The target was the serine/threonine-protein kinase RsbW from Micromonosporaceae.

Target sequence: MDEAEVIEVQVPVDPAYLAVLRTAAAGLATRLRFTLGEIEDLRIAVDEAAAMLIAGGGKGPSGGGIAPGAEMTCRFDVTEADVTVSVSVPGTGRLLGTDTIPWRVLNALTGTVSTRESESSTTITLVKNRTDGND

Starting minibinder: SAEERERERQRLLRQMARADERMDRLMARIRAKGGNASEEERARLFGMTAEMIRLYARLKRVDD

The two are predicted to dock like this:
């Protein structure tokens, strides 16, 4: 039984489109009744993950090691207790190491961050647990 | 034409940037009030998401 709702967004691999991903994260978290702090955490985490993938192509946002016209996919898998976010780019180079500031930010915001690098894609996956701060 | 498509692309990108800024401002206001979004504020946040999705859908058609 698939308990997860899936939402997927594709945008060009270009910093100008990060607002789409941030907004999608904010809207989803709002619908899920996340607190404002949780909404902001998810927005920041998506933004950092996407930025790391863009930069991982070598040259950063100006179109380094990722082909022009390539698209980034941001997938949200939603359950009652958490949101799993997977951000992927095709055929990228290396991600920044796990002792870097962006990586530490992601880990602090979500508590669970992993990467997968293959010949065809590079994916950052993070899980945001919802703390029941019911008031 | 290519020139008309580029102008519309830039117009849509500016609209998307403004929508993003409006969302940032709304979230900042909610934070200043203690971080508890009202149902009206939640509806506004969700509406801004829908606005962004519509703008992006239009942009994708331009980039076709």
């Amino acid at each position: 039984m698939d308990e997860a709702e899936v939402i997927e967004v594709q945008v060009p691999v270009d910093p100008a489109y990060l607002a789409v991903l941030r907004t999608a994260a904010a809207g989803l978290a709002t619908r899920l009744r996340f607190t404002l702090g949780e909404i902001e955490d998810l927005r920041i985490a998506v933004d950092e993950a996407a930025a790391m993938l863009i930069a991982g192509g070598g040259k950063g946002p100006s179109g380094g090691g990722i082909a022009p016209g390539a698209e980034m996919t941001c997938r949200f898998d939603v359950t009652e207790a958490d949101v799993t976010v997977s951000v992927s780019v095709p055929g990228t180079g290396r991600l920044l190491g796990t002792d870097t500031i962006p990586w530490r930010v992601l880990n602090a915001l979500t508590g669970t961050v992993s990467t997968r690098e293959s010949e065809s894609s590079t994916t950052i996956t993070l899980v945001k647990n919802r703390t029941d701060g019911n008031d | 034409s290519a020139e008309e498509r580029e102008r519309e692309r830039q117009r849509l990108l500016r609209q998307m940037a403004r929508a993003d800024e409006r969302m940032d401002r709304l979230m900042a206001r909610i934070r200043a009030k203690g971080g508890n979004a009202s149902e009206e504020e939640r509806a506004r946040l969700f509406g801004m998401t829908a606005e962004m999705i519509r703008l992006y859908a239009r942009l994708k058609r331009v980039d076709d």

No experiments stand behind these structures and binding outcomes; all are computed predictions.

In the first trial, Arg42Tyr + Leu59Ala was predicted to make the binder bind better. On the binder's second helix, Arg42 had rested against target Thr30, close to the like charge of target Arg33. Tyrosine kept the Thr30 contact, removed that charge and hydrogen-bonded to the backbone of target Phe34, while Ala59 gave up leucine's contact with target Tyr17. The tyrosine seemed the likelier source of the gain, though neither edit was tested alone. This variant became the incumbent, the base for further edits.

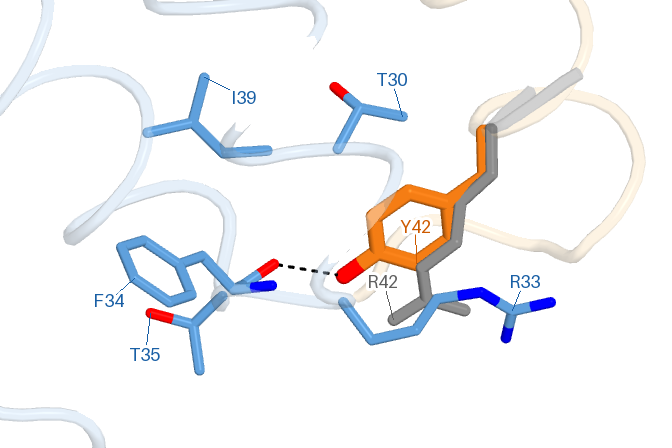
Arg42Tyr near target Thr30, Arg33 and Phe34, with the old side chain gray, the new one orange and target residues blue. These views use one predicted model apiece and draw its polar contacts as dashes; the text counts only contacts that most of the models share.

The Met16Ile variant, modelled with the target, was seemingly a weaker binder. On the first helix, the branched isoleucine touched target Val20 where methionine had touched Tyr17. Binder Tyr42 and Thr49 gained contacts, but binder Met23 lost target Ala26 and binder Met52 lost target Val20, suggesting an unfavorable rearrangement of the packing. The incumbent stayed.

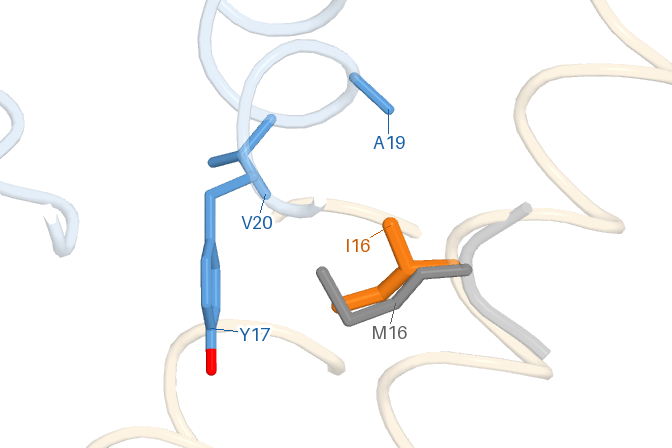
Met16Ile beside target Tyr17, Ala19 and Val20.

Ile30Pro was expected to leave the binder far less able to bind. Ile30 had lain against target Leu36, and the variant could not be placed reliably on the target. Proline lacks a backbone amide hydrogen, so it probably disrupted the first helix as well as this contact. The edit was dropped.

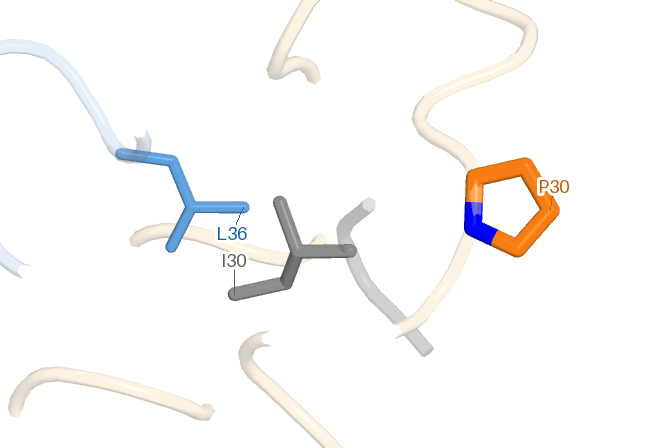
Ile30Pro overlaid on the incumbent's pose, beside target Leu36.

Arg9Gln + Leu45Asn made predicted binding far worse and was discarded. Binder Arg9 had only grazed target Tyr17, as had binder Leu45 target Thr30, yet no dependable complex emerged. Such light contacts did not explain the loss, although asparagine's poor fit to helices might have contributed.

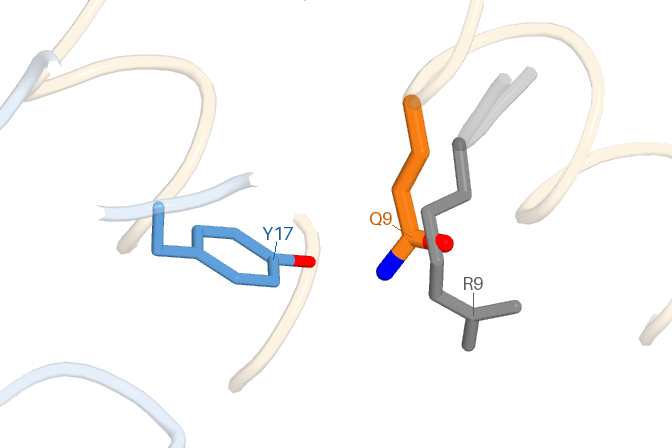
Arg9Gln overlaid on the incumbent's pose, beside target Tyr17.

Modelled in complex, Arg31Ala + Phe46Tyr seemed about as good a binder as the incumbent. Binder Arg31 had formed a salt bridge with target Glu40, whereas alanine merely brushed target Leu36. Tyr46 kept phenylalanine's contact with the target's own Arg31 and also reached target Gly27. A loss and a gain may have cancelled, or both may have mattered little. Neither edit was kept.

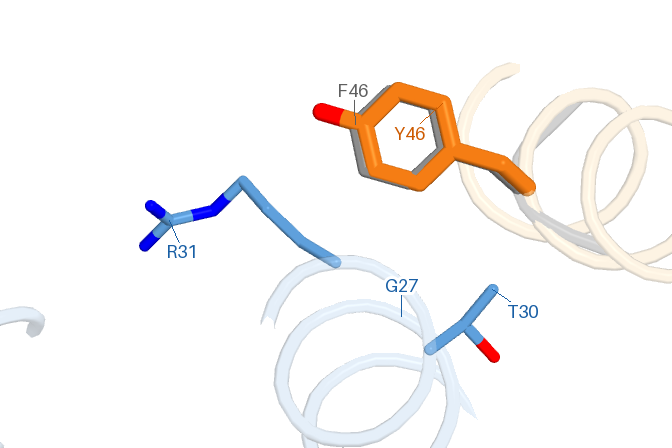
Phe46Tyr with target Gly27, Thr30 and Arg31.

Tyr42Ala + Tyr56Arg was computed to leave the binder much less able to bind. Alanine removed the side chain that had engaged target Thr30 and Phe34. Arginine put a charge where binder Tyr56 had nestled among target Val11, Pro12, Tyr17 and Val20 and hydrogen-bonded to the backbone of Gln10. Either change could explain why no convincing binding mode was found, and the incumbent stood.

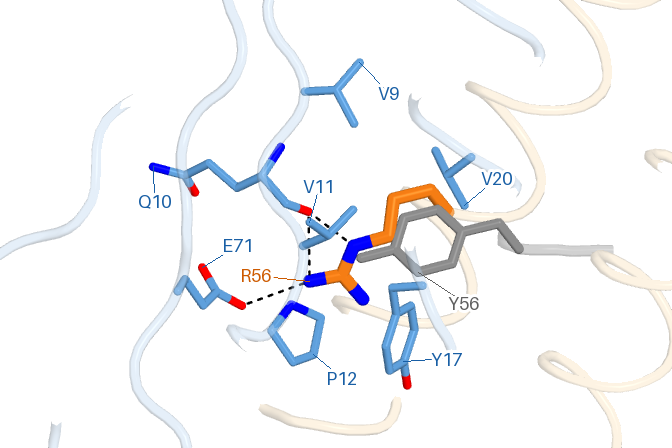
Tyr56Arg among target Gln10, Val11, Pro12, Tyr17 and Val20.

Leu13Ala + Tyr56Phe was predicted to make the design bind far worse. Ala13 lost leucine's hold on target Tyr17. Phe56 stayed against target Val11, Tyr17 and Val20 but lost the Pro12 contact and, lacking a hydroxyl, the bond to Gln10. A new salt bridge from binder Lys60 to target Glu71 evidently did not compensate. This trial alone could not apportion the loss, and the pair was set aside.

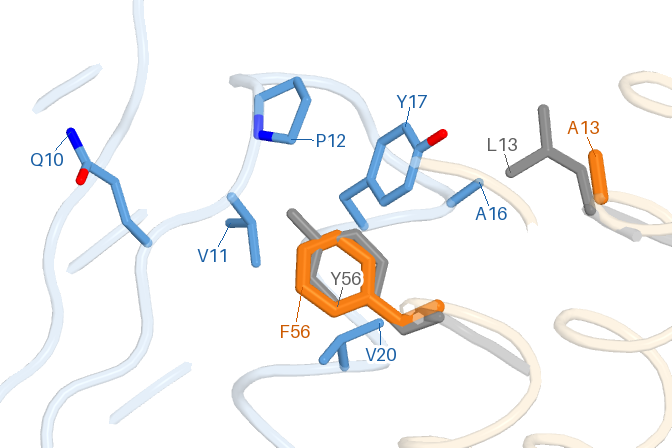
Leu13Ala + Tyr56Phe with target Gln10, Val11, Pro12, Ala16, Tyr17 and Val20.

The modelled Met52Gln variant appeared to be a far weaker binder and was not kept. Met52, on the second helix, had covered target Ala19, Val20 and Thr23; with glutamine, the binder's placement became uncertain. Glutamine is similar in length, but its polar amide probably suited this largely nonpolar patch poorly.

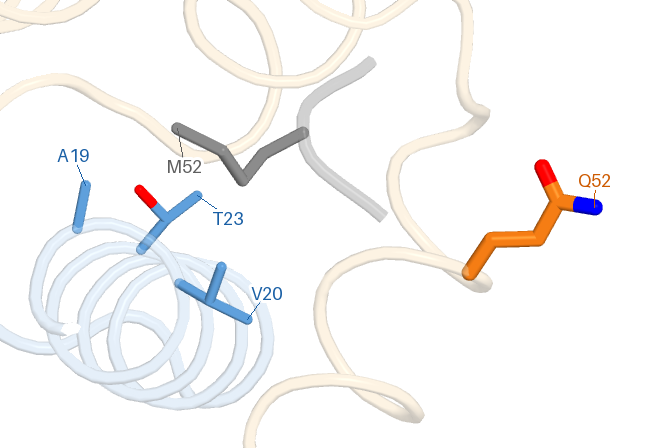
Met52Gln overlaid on the incumbent's pose, with target Ala19, Val20 and Thr23.

Phe46Ser + Met52Lys was expected to leave the binder far less capable of binding. Serine removed the ring that had leaned on target Arg31, and lysine brought a charge to methionine's nonpolar site. Both were plausible liabilities, but there was no trustworthy complex to inspect. The incumbent remained.

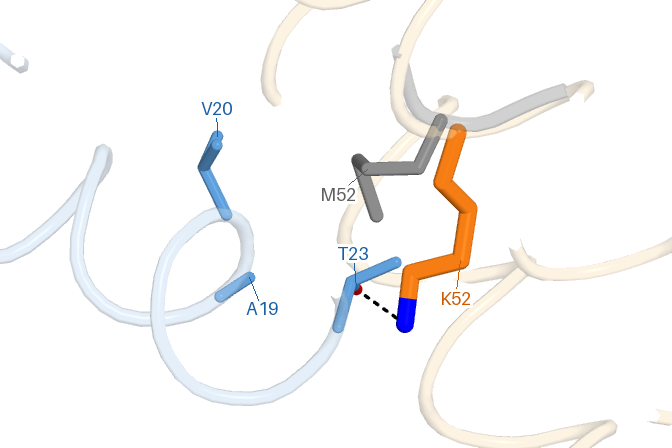
Met52Lys, from the paired edit, near target Ala19, Val20 and Thr23.

Met52Lys alone made computed binding far worse and was also rejected. Again the binder found no well-defined position, so lysine was sufficient for a large loss even with Phe46 intact. The likely cost was stripping water from a charged group against target Ala19 and Val20.

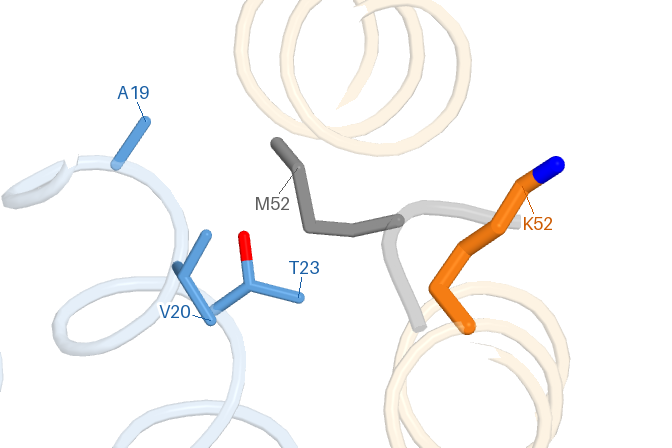
Met52Lys alone, near target Ala19, Val20 and Thr23.

The Thr49Trp variant was, in the model, a much weaker binder. Thr49 on the second helix had sat against target Thr23 and Gly27, where glycine permits a close approach between helices. Tryptophan was probably too bulky for that space, though the variant gave no reliable structure to confirm a clash. Threonine was retained.

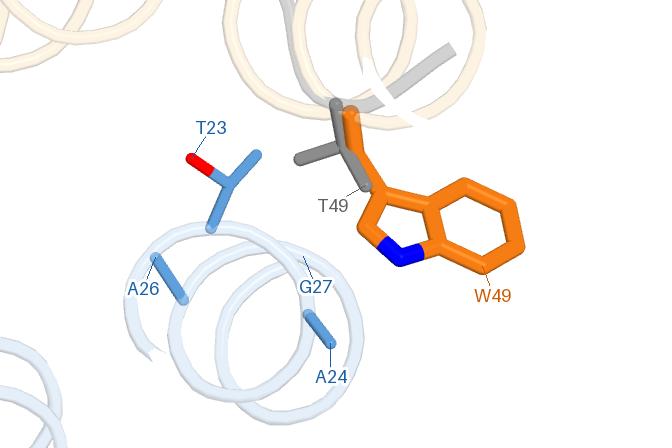
Thr49Trp facing target Thr23, Ala24, Ala26 and Gly27.

Ile30Ala + Met52Arg was predicted to leave the design far less able to bind. Alanine shortened the side chain that had met target Leu36, while arginine introduced a charge opposite target Ala19, Val20 and Thr23. No credible complex resulted. The lysine result made arginine suspect, but alanine could also have contributed, and neither was carried forward.

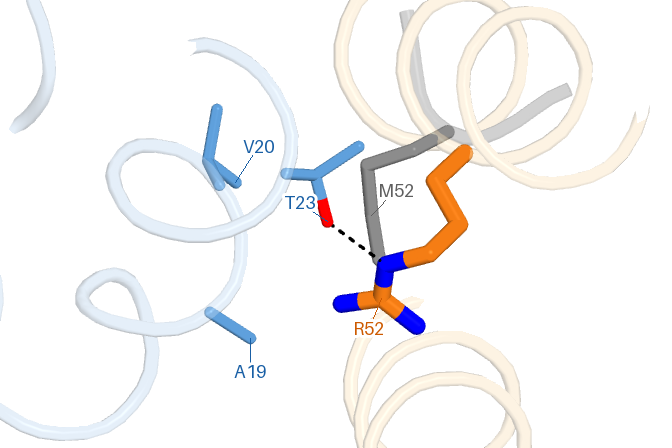
Met52Arg beside target Ala19, Val20 and Thr23.

Met52Asn made the binder bind worse in the prediction, though less severely than glutamine or lysine had. Asparagine touched and hydrogen-bonded to target Thr23 but lost Ala19 and Val20. Elsewhere, target Ala26 exchanged binder Met23 for Thr49, and binder Tyr56 lost target Pro12. The hydrogen bond may have partly repaid the lost nonpolar packing, but the incumbent kept its methionine.

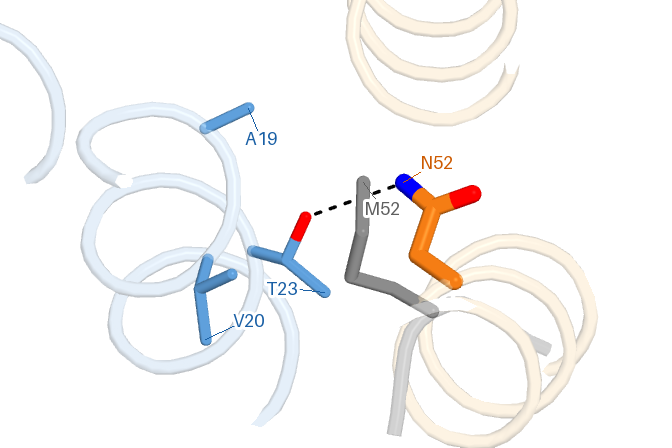
Met52Asn with target Ala19, Val20 and Thr23.

Modelled with the target, Ile30Val seemed a weaker binder and was dropped. Valine still touched target Leu36, so the contacts offered no clear explanation. Being one carbon smaller, it perhaps filled the space less snugly.

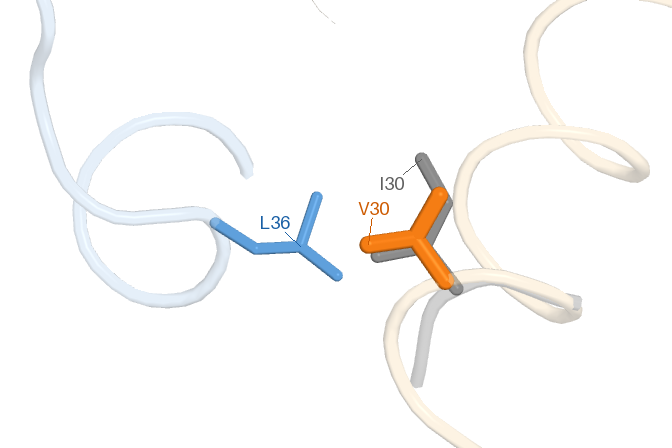
Ile30Val next to target Leu36.

Phe46Trp + Tyr56Phe was expected to leave the binder better able to bind. The broader Trp46 ring spanned target Gly27 as well as Arg31. Phe56 lost the hydrogen bond to target Gln10 but kept its packing with Val11, Pro12, Tyr17 and Val20. Binder Arg31, Tyr42 and Leu45 also gained packing against target Leu36, Arg33 and Thr30, respectively. Neither edit could be credited alone, but the hydroxyl at position 56 was dispensable here, which pointed toward Leu13Ala as the liability in the earlier pair. Both edits entered the incumbent.

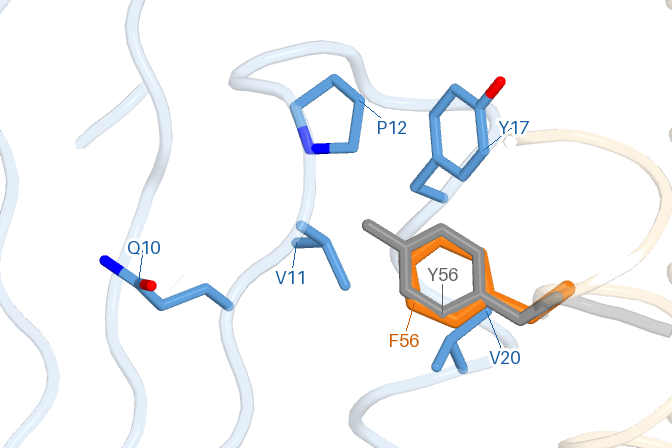
Tyr56Phe among target Gln10, Val11, Pro12, Tyr17 and Val20.

Ile53Phe was predicted to make this new incumbent bind better. Ile53, on the second helix, had made no lasting contact with the target, whereas phenylalanine reached target Val9, Val20 and Ala24. Covering this nonpolar patch apparently outweighed the loss of contact between binder Met23 and target Thr23. The edit was kept.

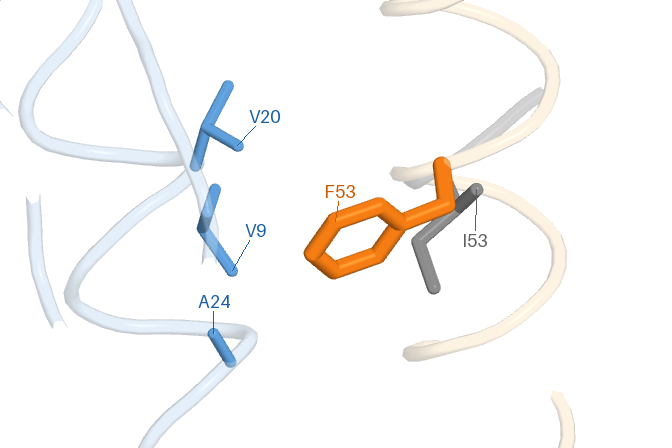
Ile53Phe with target Val9, Val20 and Ala24.

The best design overall thus carried Arg42Tyr + Phe46Trp + Ile53Phe + Tyr56Phe + Leu59Ala. It was predicted to bind far better than the starting design, and its interface was modelled with confidence.

Final sequence: SAEERERERQRLLRQMARADERMDRLMARIRAKGGNASEEEYARLWGMTAEMFRLFARAKRVDD

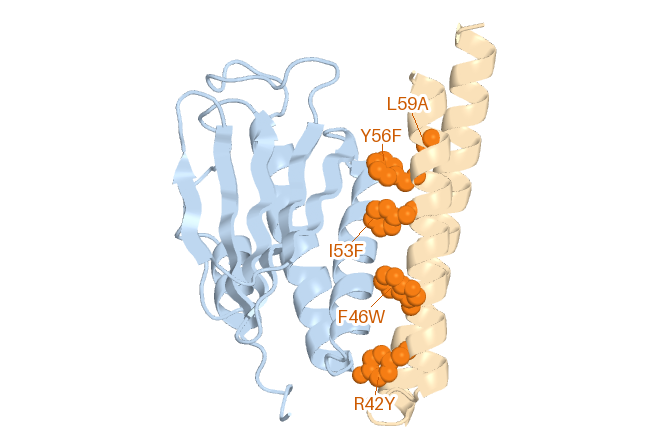
The final complex, with the target pale blue, the binder pale orange and side chains that differ from the start as orange spheres.

Against this target, the predictions favored aromatic side chains along the binder's second helix: Tyr42 by target Thr30, Arg33 and Phe34, Trp46 over Gly27 and Arg31, Phe53 on Val9, Val20 and Ala24, and Phe56 against Val11, Tyr17 and Val20. Only Phe53 was shown to help on its own. Between these rings, the predictions preferred a compact threonine at binder position 49 and a nonpolar methionine at 52. They also favored keeping Ile30 against target Leu36 and, on the evidence of paired edits, Leu13 against target Tyr17 and Leu45 by target Thr30.

The modelled interface also included binder Met27 against target Leu36 and Ile39, and salt bridges from binder Asp20 to target Arg22 and Arg43 and from binder Asp24 to target Arg43, although none of these binder positions was varied. The changes to avoid, according to the predictions, were polar or charged residues at binder position 52, great bulk at 49, proline or a smaller side chain at 30, and isoleucine at 16.